# Designing a minibinder against an AAA+ ATPase domain-containing protein

Our target is an AAA+ ATPase domain-containing protein from Ignavibacteria.

Target sequence: MLESWPNGKRILIITGKVNSGKSSKLEKIIHQLNSAGKNVNGFISRGIFSGSNKTGYNLVNISTGAEYHLASTSPKKNFNLKQGSFYFNEEVFNYIYDNAKENLTADIIALDEIGHLELQNKGFYPFFKICLKDFEGKLLIVVRNSLLESVLRKFRIHNDSVIEKS

Starting binder: QEDAAVVGGFRIKITFRDGMLYIAIFSPDSDDEDDVLLEIEMPRDTFLDESASGGASPAEELELARRFARRLVERLLERRREREEAEQ

Predicted structure:
């Protein structure tokens, strides 16, 4: 993948079903890019588990390694944006947006993942829009199979994207 | 090691424990410790490497963590000011 990042295509989309190893594939690609001397910025939503049960998400800032408690299965005052079984802390997404321009100095920006929240103009949406408009490097995003066509249509990125199945 | 600070009304707790750095930023509108706005964690060594301090003492490590937390609070304060201006 690194050796053949598509000519003329700005966006690489990793797609797959739930639990298809999309995040593991993304992390492998990020490691390969770093090993090739590329700077990768962006954000990963990493699941938090109790046994086999996912109880929340941390947001990982790729460039710093900091993890922000992003979502929980338990609602509370600052965790009240519901999507599916999870309650998200919008202050974490606000943090991403407030620091958007600092991320634009990288060679690649990675986002895991663009999904239901972003289709509703929430989550990574404001940051992703800035990346599409103002970032001159390459984008590496993760999208579920079931949402791929909706994401391509909403963001009008068909012609700029190569799809990689996980 | 634990440290507590108040910046712009936001309470901040910083803890170095078991090779990890933990930072919690609490709402200025509540004394409730369960009213946390941001919870951050990362490996201590990763934080210190990214801070590029080299050979930091424990007190210097704590000050670096305070600076990181203060930057987060500065963004929260800026957002609060923008909301107040928009409502006038």
């Amino acid at each position: 993948m690194l050796e053949s990042w598509p000519n003329g295509k700005r966006i690489l989309i990793i797609t797959g079903k739930v639990n298809s190893g999309k995040s593991s594939k993304l992390e492998k690609i990020i490691h390969q890019l770093n090993s090739a001397g590329k700077n990768v910025n962006g954000f990963i939503s990493r699941g938090i588990f109790s046994g086999s049960n996912k109880t929340g998400y941390n947001l990982v800032n790729i460039s710093t390694g900091a993890e922000y408690h992003l979502a929980s299965t338990s609602p509370k005052k600052n965790f009240n944006l519901k999507q599916g079984s999870f309650y998200f802390n919008e202050e974490v997404f606000n943090y991403i947006y407030d620091n958007a321009k600092e991320n634009l100095t990288a060679d690649i920006i990675a986002l895991d993942e663009i999904g239901h929240l972003e289709l509703q103009n929430k989550g990574f949406y404001p940051f992703f829009k800035i990346c599409l408009k103002d970032f001159e490097g390459k984008l590496l995003i993760v999208v579920r199979n079931s949402l791929l066509e909706s994401v391509l249509r909403k963001f009008r990125i068909h012609n700029d994207s190569v799809i990689e199945k996980s | 090691q634990e440290d507590a600070a108040v910046v712009g009304g936001f309470r901040i707790k910083i803890t170095f424990r078991d090779g990890m750095l933990y930072i919690a930023i609490f709402s200025p509108d509540s004394d409730d410790e369960d009213d946390v706005l941001l919870e951050i964690e990362m490996p201590r060594d990763t934080f210190l490497d990214e801070s590029a301090s080299g050979g930091a003492s424990p007190a210097e490590e704590l000050e670096l963590a305070r600076r990181f937390a203060r930057r987060l609070v500065e963004r929260l304060l800026e957002r609060r000011r923008e909301r107040e201006e928009a409502e006038q």

Every structure and change in binding here is a computational prediction, not a measurement.

## 1. E41K + M42I + R75K

We begin with three binder residues. E41 pairs backbones with target E67, despite their like charges, M42 lies against target G65 and A66, and R75 hydrogen-bonds to target D98's backbone.

The calculation has no real preference, so the starting design remains the current lead. K41 keeps the pairing, while I42 loses target G65 and K75 loses its hydrogen bond. Those losses may offset any relief from charge repulsion.

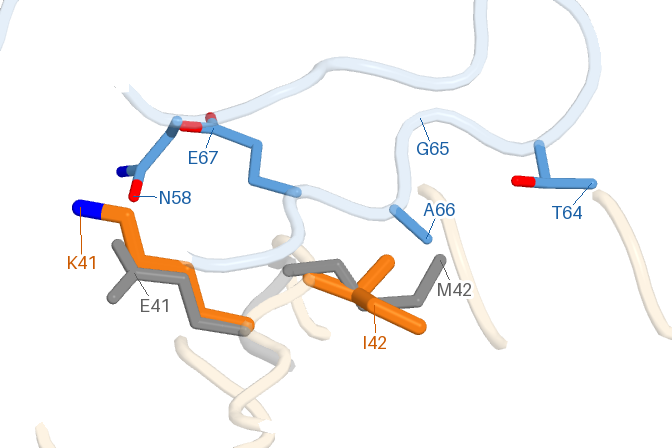
E41K and M42I near target G65, A66 and E67, with old side chains gray, new ones orange and target residues blue. Throughout, dashed lines are the polar contacts of just the one model drawn; a bond that most other predictions lack is treated as absent in the text.

## 2. E41H + F68I + R79Y

Alongside E41, we change binder F68, which grazes target Y68, and R79, which hydrogen-bonds to target N94 and forms a salt bridge with target D98.

This design is strongly disfavored by the calculation. H41 adds a hydrogen bond to target E67, but I68 loses contact and Y79 cannot make the salt bridge, plausibly a costly loss.

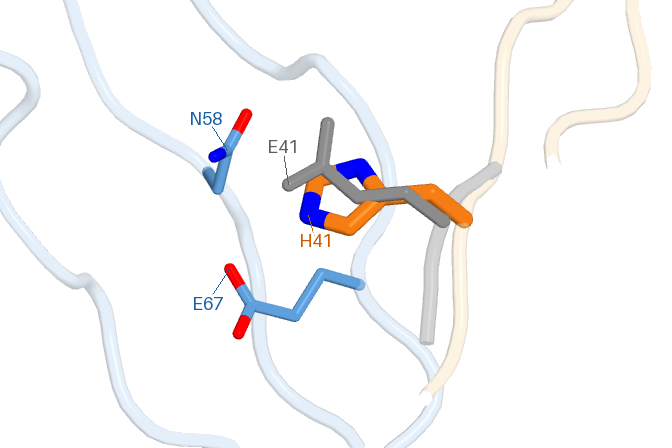
E41H beside target N58 and E67.

## 3. L37F + E39P

Both positions lie in the binder's fourth strand. L37's backbone hydrogen-bonds to target N89, and E39 bonds to target H69 through backbone and side chain.

The calculation strongly disfavors the pair and finds no reliable binding arrangement. Proline lacks a backbone NH, so it may break the strand pairing, though F37 could also contribute.

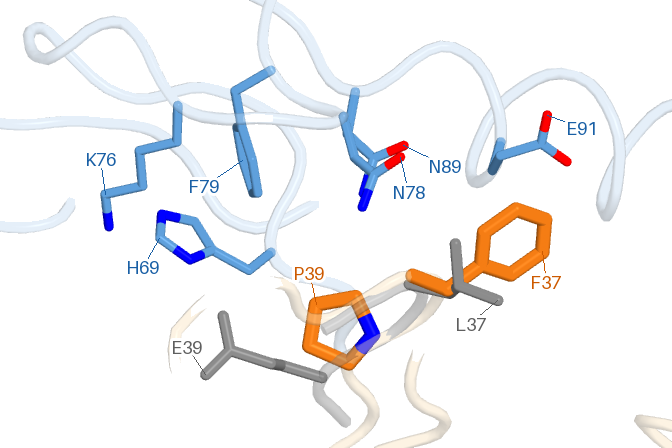
E39P and L37F near target H69, N78 and N89.

## 4. D35L + M42K + E50D

Binder D35 forms a salt bridge with target K77 and a hydrogen bond with target N78. M42 covers target G65 and A66, and E50 touches target T64.

Strongly disfavored by the calculation, this design has no dependable placement. Removing D35's charge or adding one at 42 could be responsible.

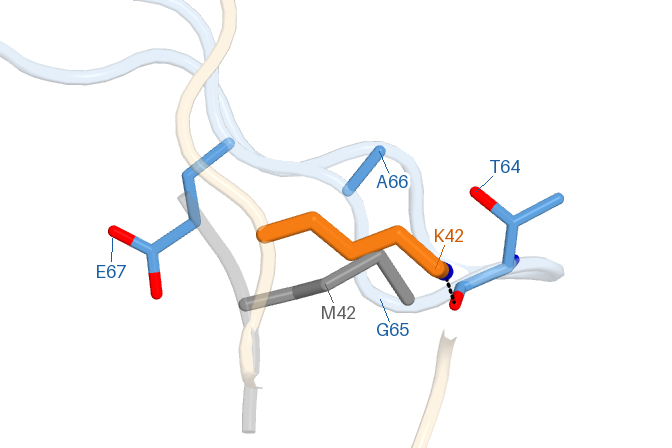
M42K near target T64, G65 and A66.

## 5. E41H + E50L

Histidine returns opposite target E67, and leucine replaces the glutamate against target T64.

The calculation is essentially indifferent, and we keep the current lead. Both positions hold their partners, suggesting that neither needs an acid and that design 2 suffered from its other mutations.

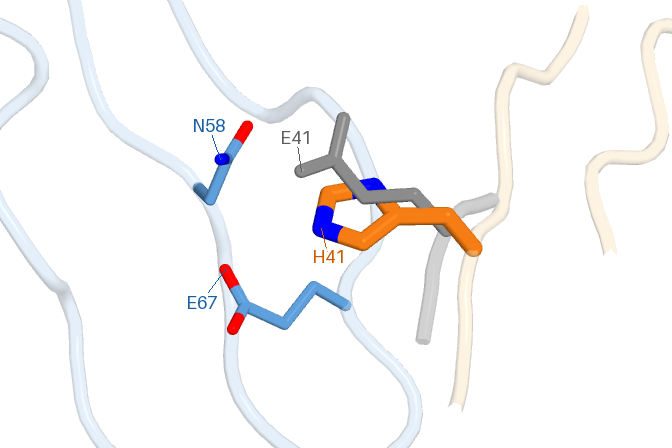
E41H alongside target N58 and E67.

## 6. L38F + R75P

Binder L38 nestles against target E91 and V92, while R75 reaches target D98 from the binder's second helix.

The result is strongly disfavored, and the model cannot settle on a complex. Proline probably distorts the helix, but we cannot separate that from the larger residue at 38.

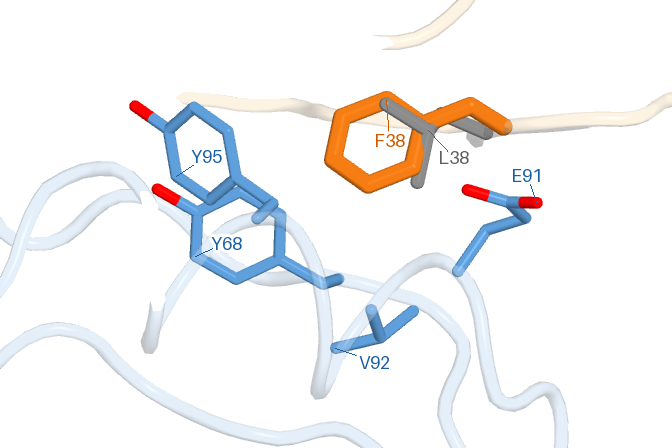
L38F near target Y68, E91, V92 and Y95.

## 7. L38F + R75K

We take the same positions, facing target E91, V92 and D98, now with helix-friendly lysine at 75.

Again the calculation strongly disfavors the design. F38 adds target Y68 and Y95, while K75 only brushes target D98. Design 1 tolerated R75K, so suspicion falls on phenylalanine, whose extra contacts need not mean a better fit.

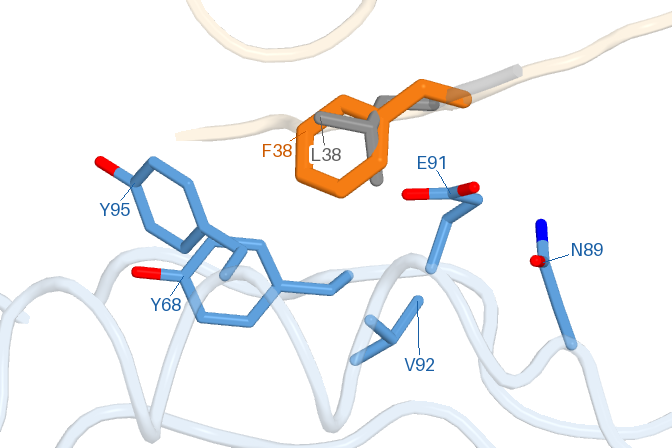
L38F among target Y68, V92 and Y95.

## 8. D35G + L38K + M42F

Here we replace the binder's partners for target K77 and N78 (D35), E91 and V92 (L38), and G65 and A66 (M42).

The combination is strongly disfavored, with no trustworthy complex predicted. Lysine may be unwelcome beside the target's nonpolar V92, although all three mutations are suspects.

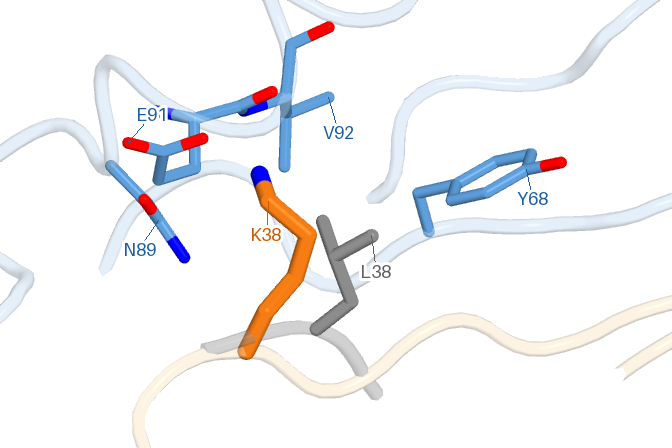
L38K overlaid on the current lead's pose, near target E91 and V92.

## 9. L38A + E41I + R79T

Now L38, against target E91 and V92, shrinks. So does R79, which reaches target N94 and D98, while E41, opposite target E67, becomes hydrophobic.

The calculation strongly disfavors this design and leaves its position uncertain. The shorter side chains probably sacrifice both nonpolar contact and a salt bridge.

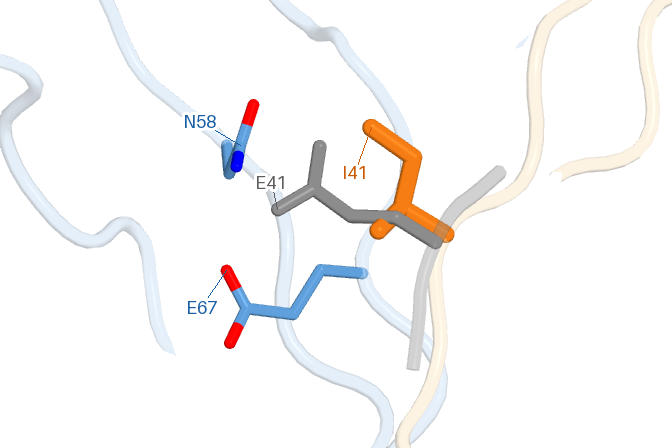
E41I overlaid on the current lead's pose, beside target N58 and E67.

## 10. I40V + E50G

Binder I40 rests against target Y68, and E50 against target T64. Both get smaller.

This pair is favored by the calculation and becomes the current lead. V40 still meets target Y68, which binder L72 now also reaches, while G50 has no lasting contact. Binder D32 takes over D35's salt bridge to target K77. Trimming may let the surfaces settle together, but neither mutation can claim sole credit.

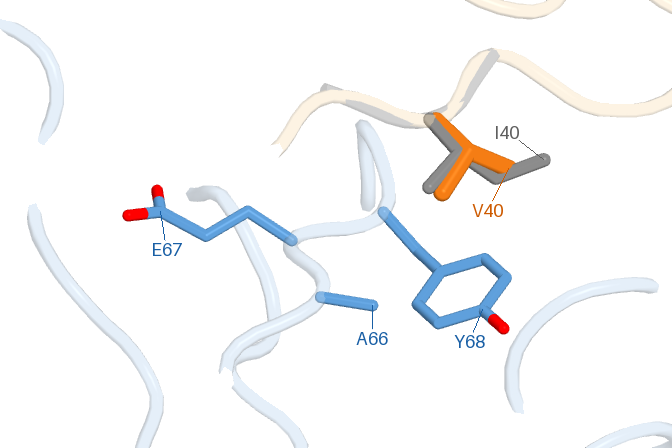
I40V beside target A66, E67 and Y68.

## 11. D34N + V40N

Binder D34 only skims target K77, while V40 sits against target Y68.

The calculation strongly disfavors these asparagines, and no convincing complex emerges. A polar amide likely suits the aromatic neighbor poorly, though losing D34's charge may matter too.

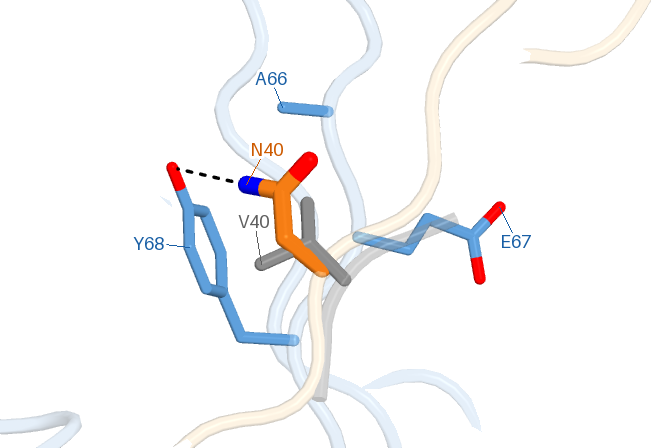
V40N near target E67 and Y68.

## 12. E39H + R79Q

In the current lead, E39 bonds to target H69 and forms a salt bridge with target K76. R79 forms another with target D98.

This design is disfavored. H39 keeps the backbone pairing and Q79 finds target Y95's backbone, but both salt bridges disappear, as does the side-chain bond to target H69. Binder E82 also sits near the like-charged target D98, so electrostatics is a plausible cause.

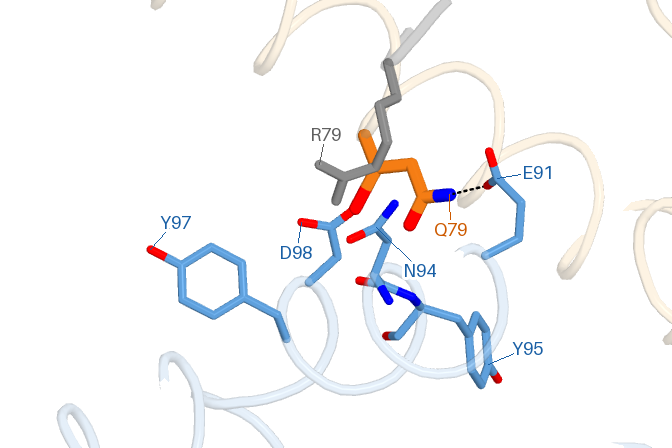
R79Q near target N94, Y95 and D98.

## 13. L38R + V40Y

Two compact binder residues grow: L38, against target E91 and V92, and V40, against target Y68.

The calculation strongly disfavors them and cannot place the binder with confidence. These neighbors on one face of the strand may lack room for such bulk.

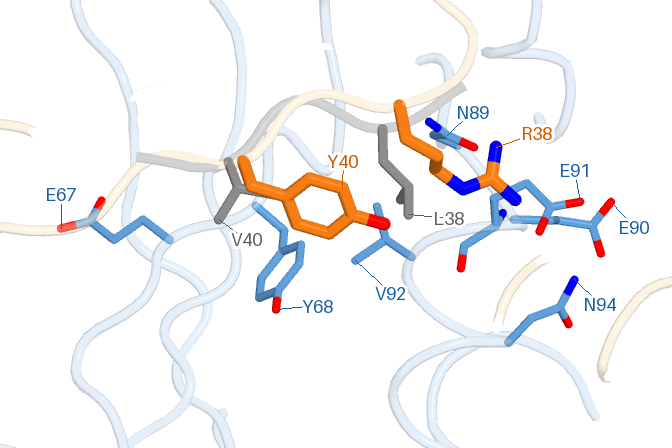
V40Y and L38R overlaid on the current lead's pose, near target Y68, E91 and V92.

## 14. L38F + F68Y + L76R

Phenylalanine again replaces the leucine against target E91 and V92. Binder F68 and L76 make only glancing contact with target Y68 and E91, respectively.

This too is strongly disfavored, with no reliable arrangement. Besides possible crowding at 38, more polar helix residues might disturb the binder's own core.

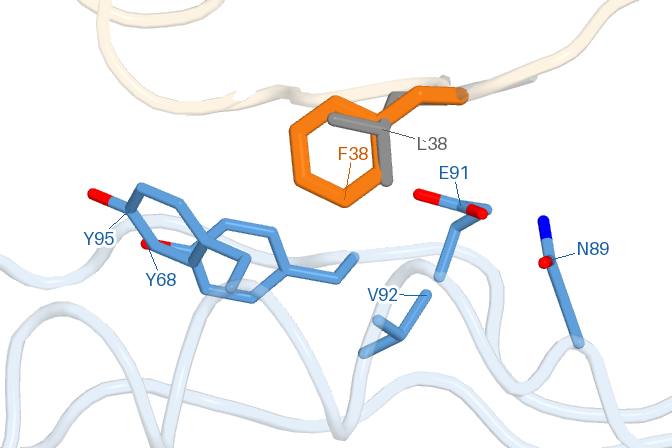
L38F near target Y68, E91 and V92.

## 15. L37V + A52G + L72I

Binder L37 bonds to target N89 through its backbone, A52 has no regular target partner, and L72 touches target Y68 and Y95.

The calculation favors this design, making it the current lead. V37 keeps the backbone bond and adds target E91, and binder L38 now reaches target Y95. I72 retains only target Y95, G52 stays off the interface, and binder D32 loses its salt bridge. Valine's preference for strands may help, but the mutations are not tested separately.

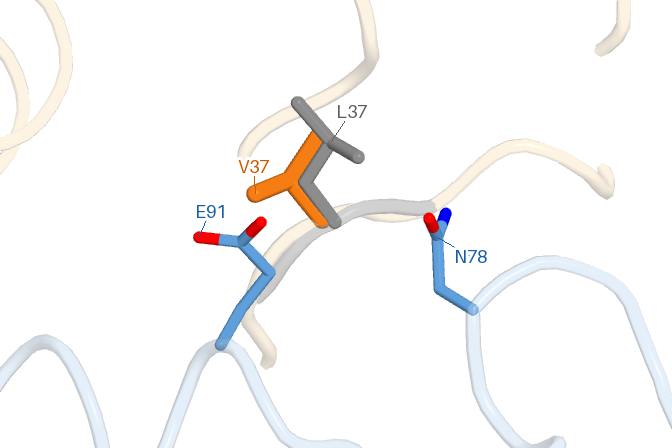
L37V beside target N78 and E91.

## 16. L38F + E39Q + M42I

L38 now touches target E91, V92 and Y95. E39 bonds to target H69, and M42 spans target G65 and A66.

The trio is disfavored by the calculation. F38 trades target E91 for Y68, Q39 keeps only the backbone pairing, and I42 loses target G65. Binder R75 also loses hydrogen bonds to target D98 and N99, perhaps because the ring displaces the helix.

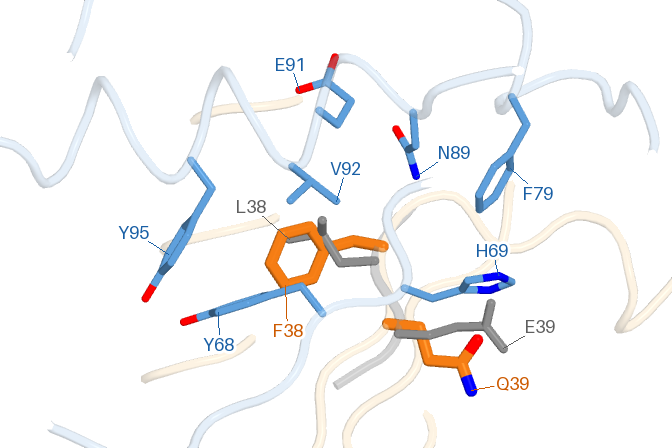
L38F and E39Q near target Y68, H69, V92 and Y95.

## 17. V36L + E39Q

Binder V36 hydrogen-bonds to target N78 through its backbone, and E39 holds target H69.

The calculation disfavors the pair. The backbone bonds survive, but Q39's side-chain bond to target H69 is missing, as is binder D35's bond to target N78. Either loss could explain the decline.

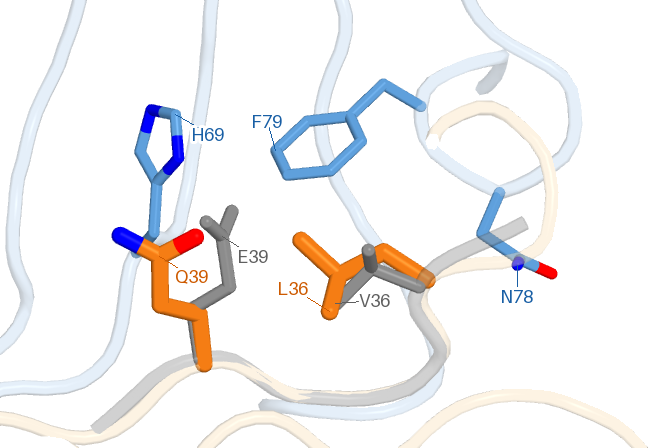
E39Q and V36L near target H69, N78 and F79.

## 18. L38F + M42I

With E39 intact, we change L38, against target E91, V92 and Y95, and M42, against target G65 and A66.

This design is also disfavored. F38 again swaps target E91 for Y68, I42 touches only target A66, and binder D29 engages target K77 as D35 lets go. Since design 1 tolerated M42I, phenylalanine is the likelier cause.

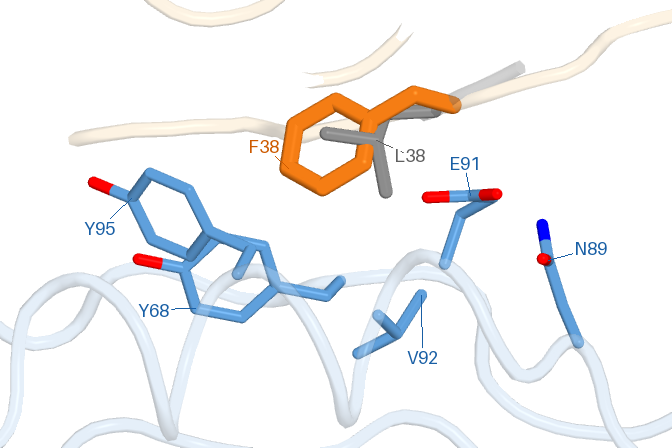
L38F among target Y68, E91, V92 and Y95.

## What the target wants from a binder

The best overall is design 15, carrying L37V + I40V + E50G + A52G + L72I. Its interface is confidently predicted, and the calculation strongly favors it over the start.

Final binder: QEDAAVVGGFRIKITFRDGMLYIAIFSPDSDDEDDVVLEVEMPRDTFLDGSGSGGASPAEELELARRFARRIVERLLERRREREEAEQ

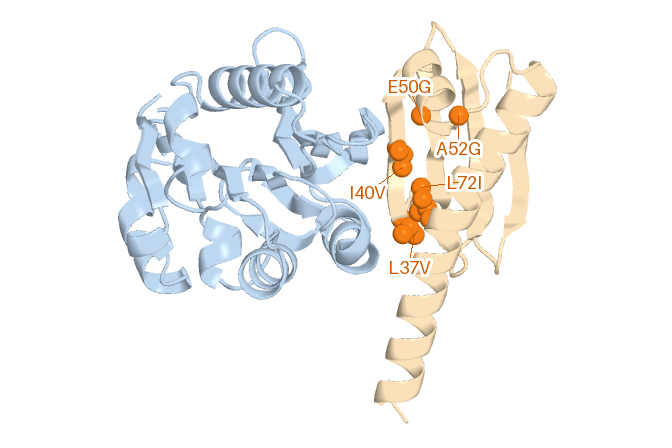
The final complex, with the target pale blue, the binder pale orange and mutated side chains as orange spheres.

The predictions favor a binder strand whose backbone pairs with target H69 and E67 through positions 39 and 41 and bonds to target N89 through 37. They favor compact hydrophobic side chains along it: V37 by target E91, L38 against target V92 and Y95, and V40 against target Y68. Binder M42 covers target G65 and A66, and helical I72 meets target Y95.

Around these, the preferred design keeps polar anchors: D35 by target K77 and N78, E39 at target H69, R75 reaching target D98, N99 and E102, and R79 paired with target D98. Positions 41 and 50 appear more forgiving.

The calculations argue against replacing L38, placing polar or bulky residues at 40, removing the charge at 39 or 79, and putting proline in the strand or helix. Because every design combines mutations, each of these preferences remains an inference.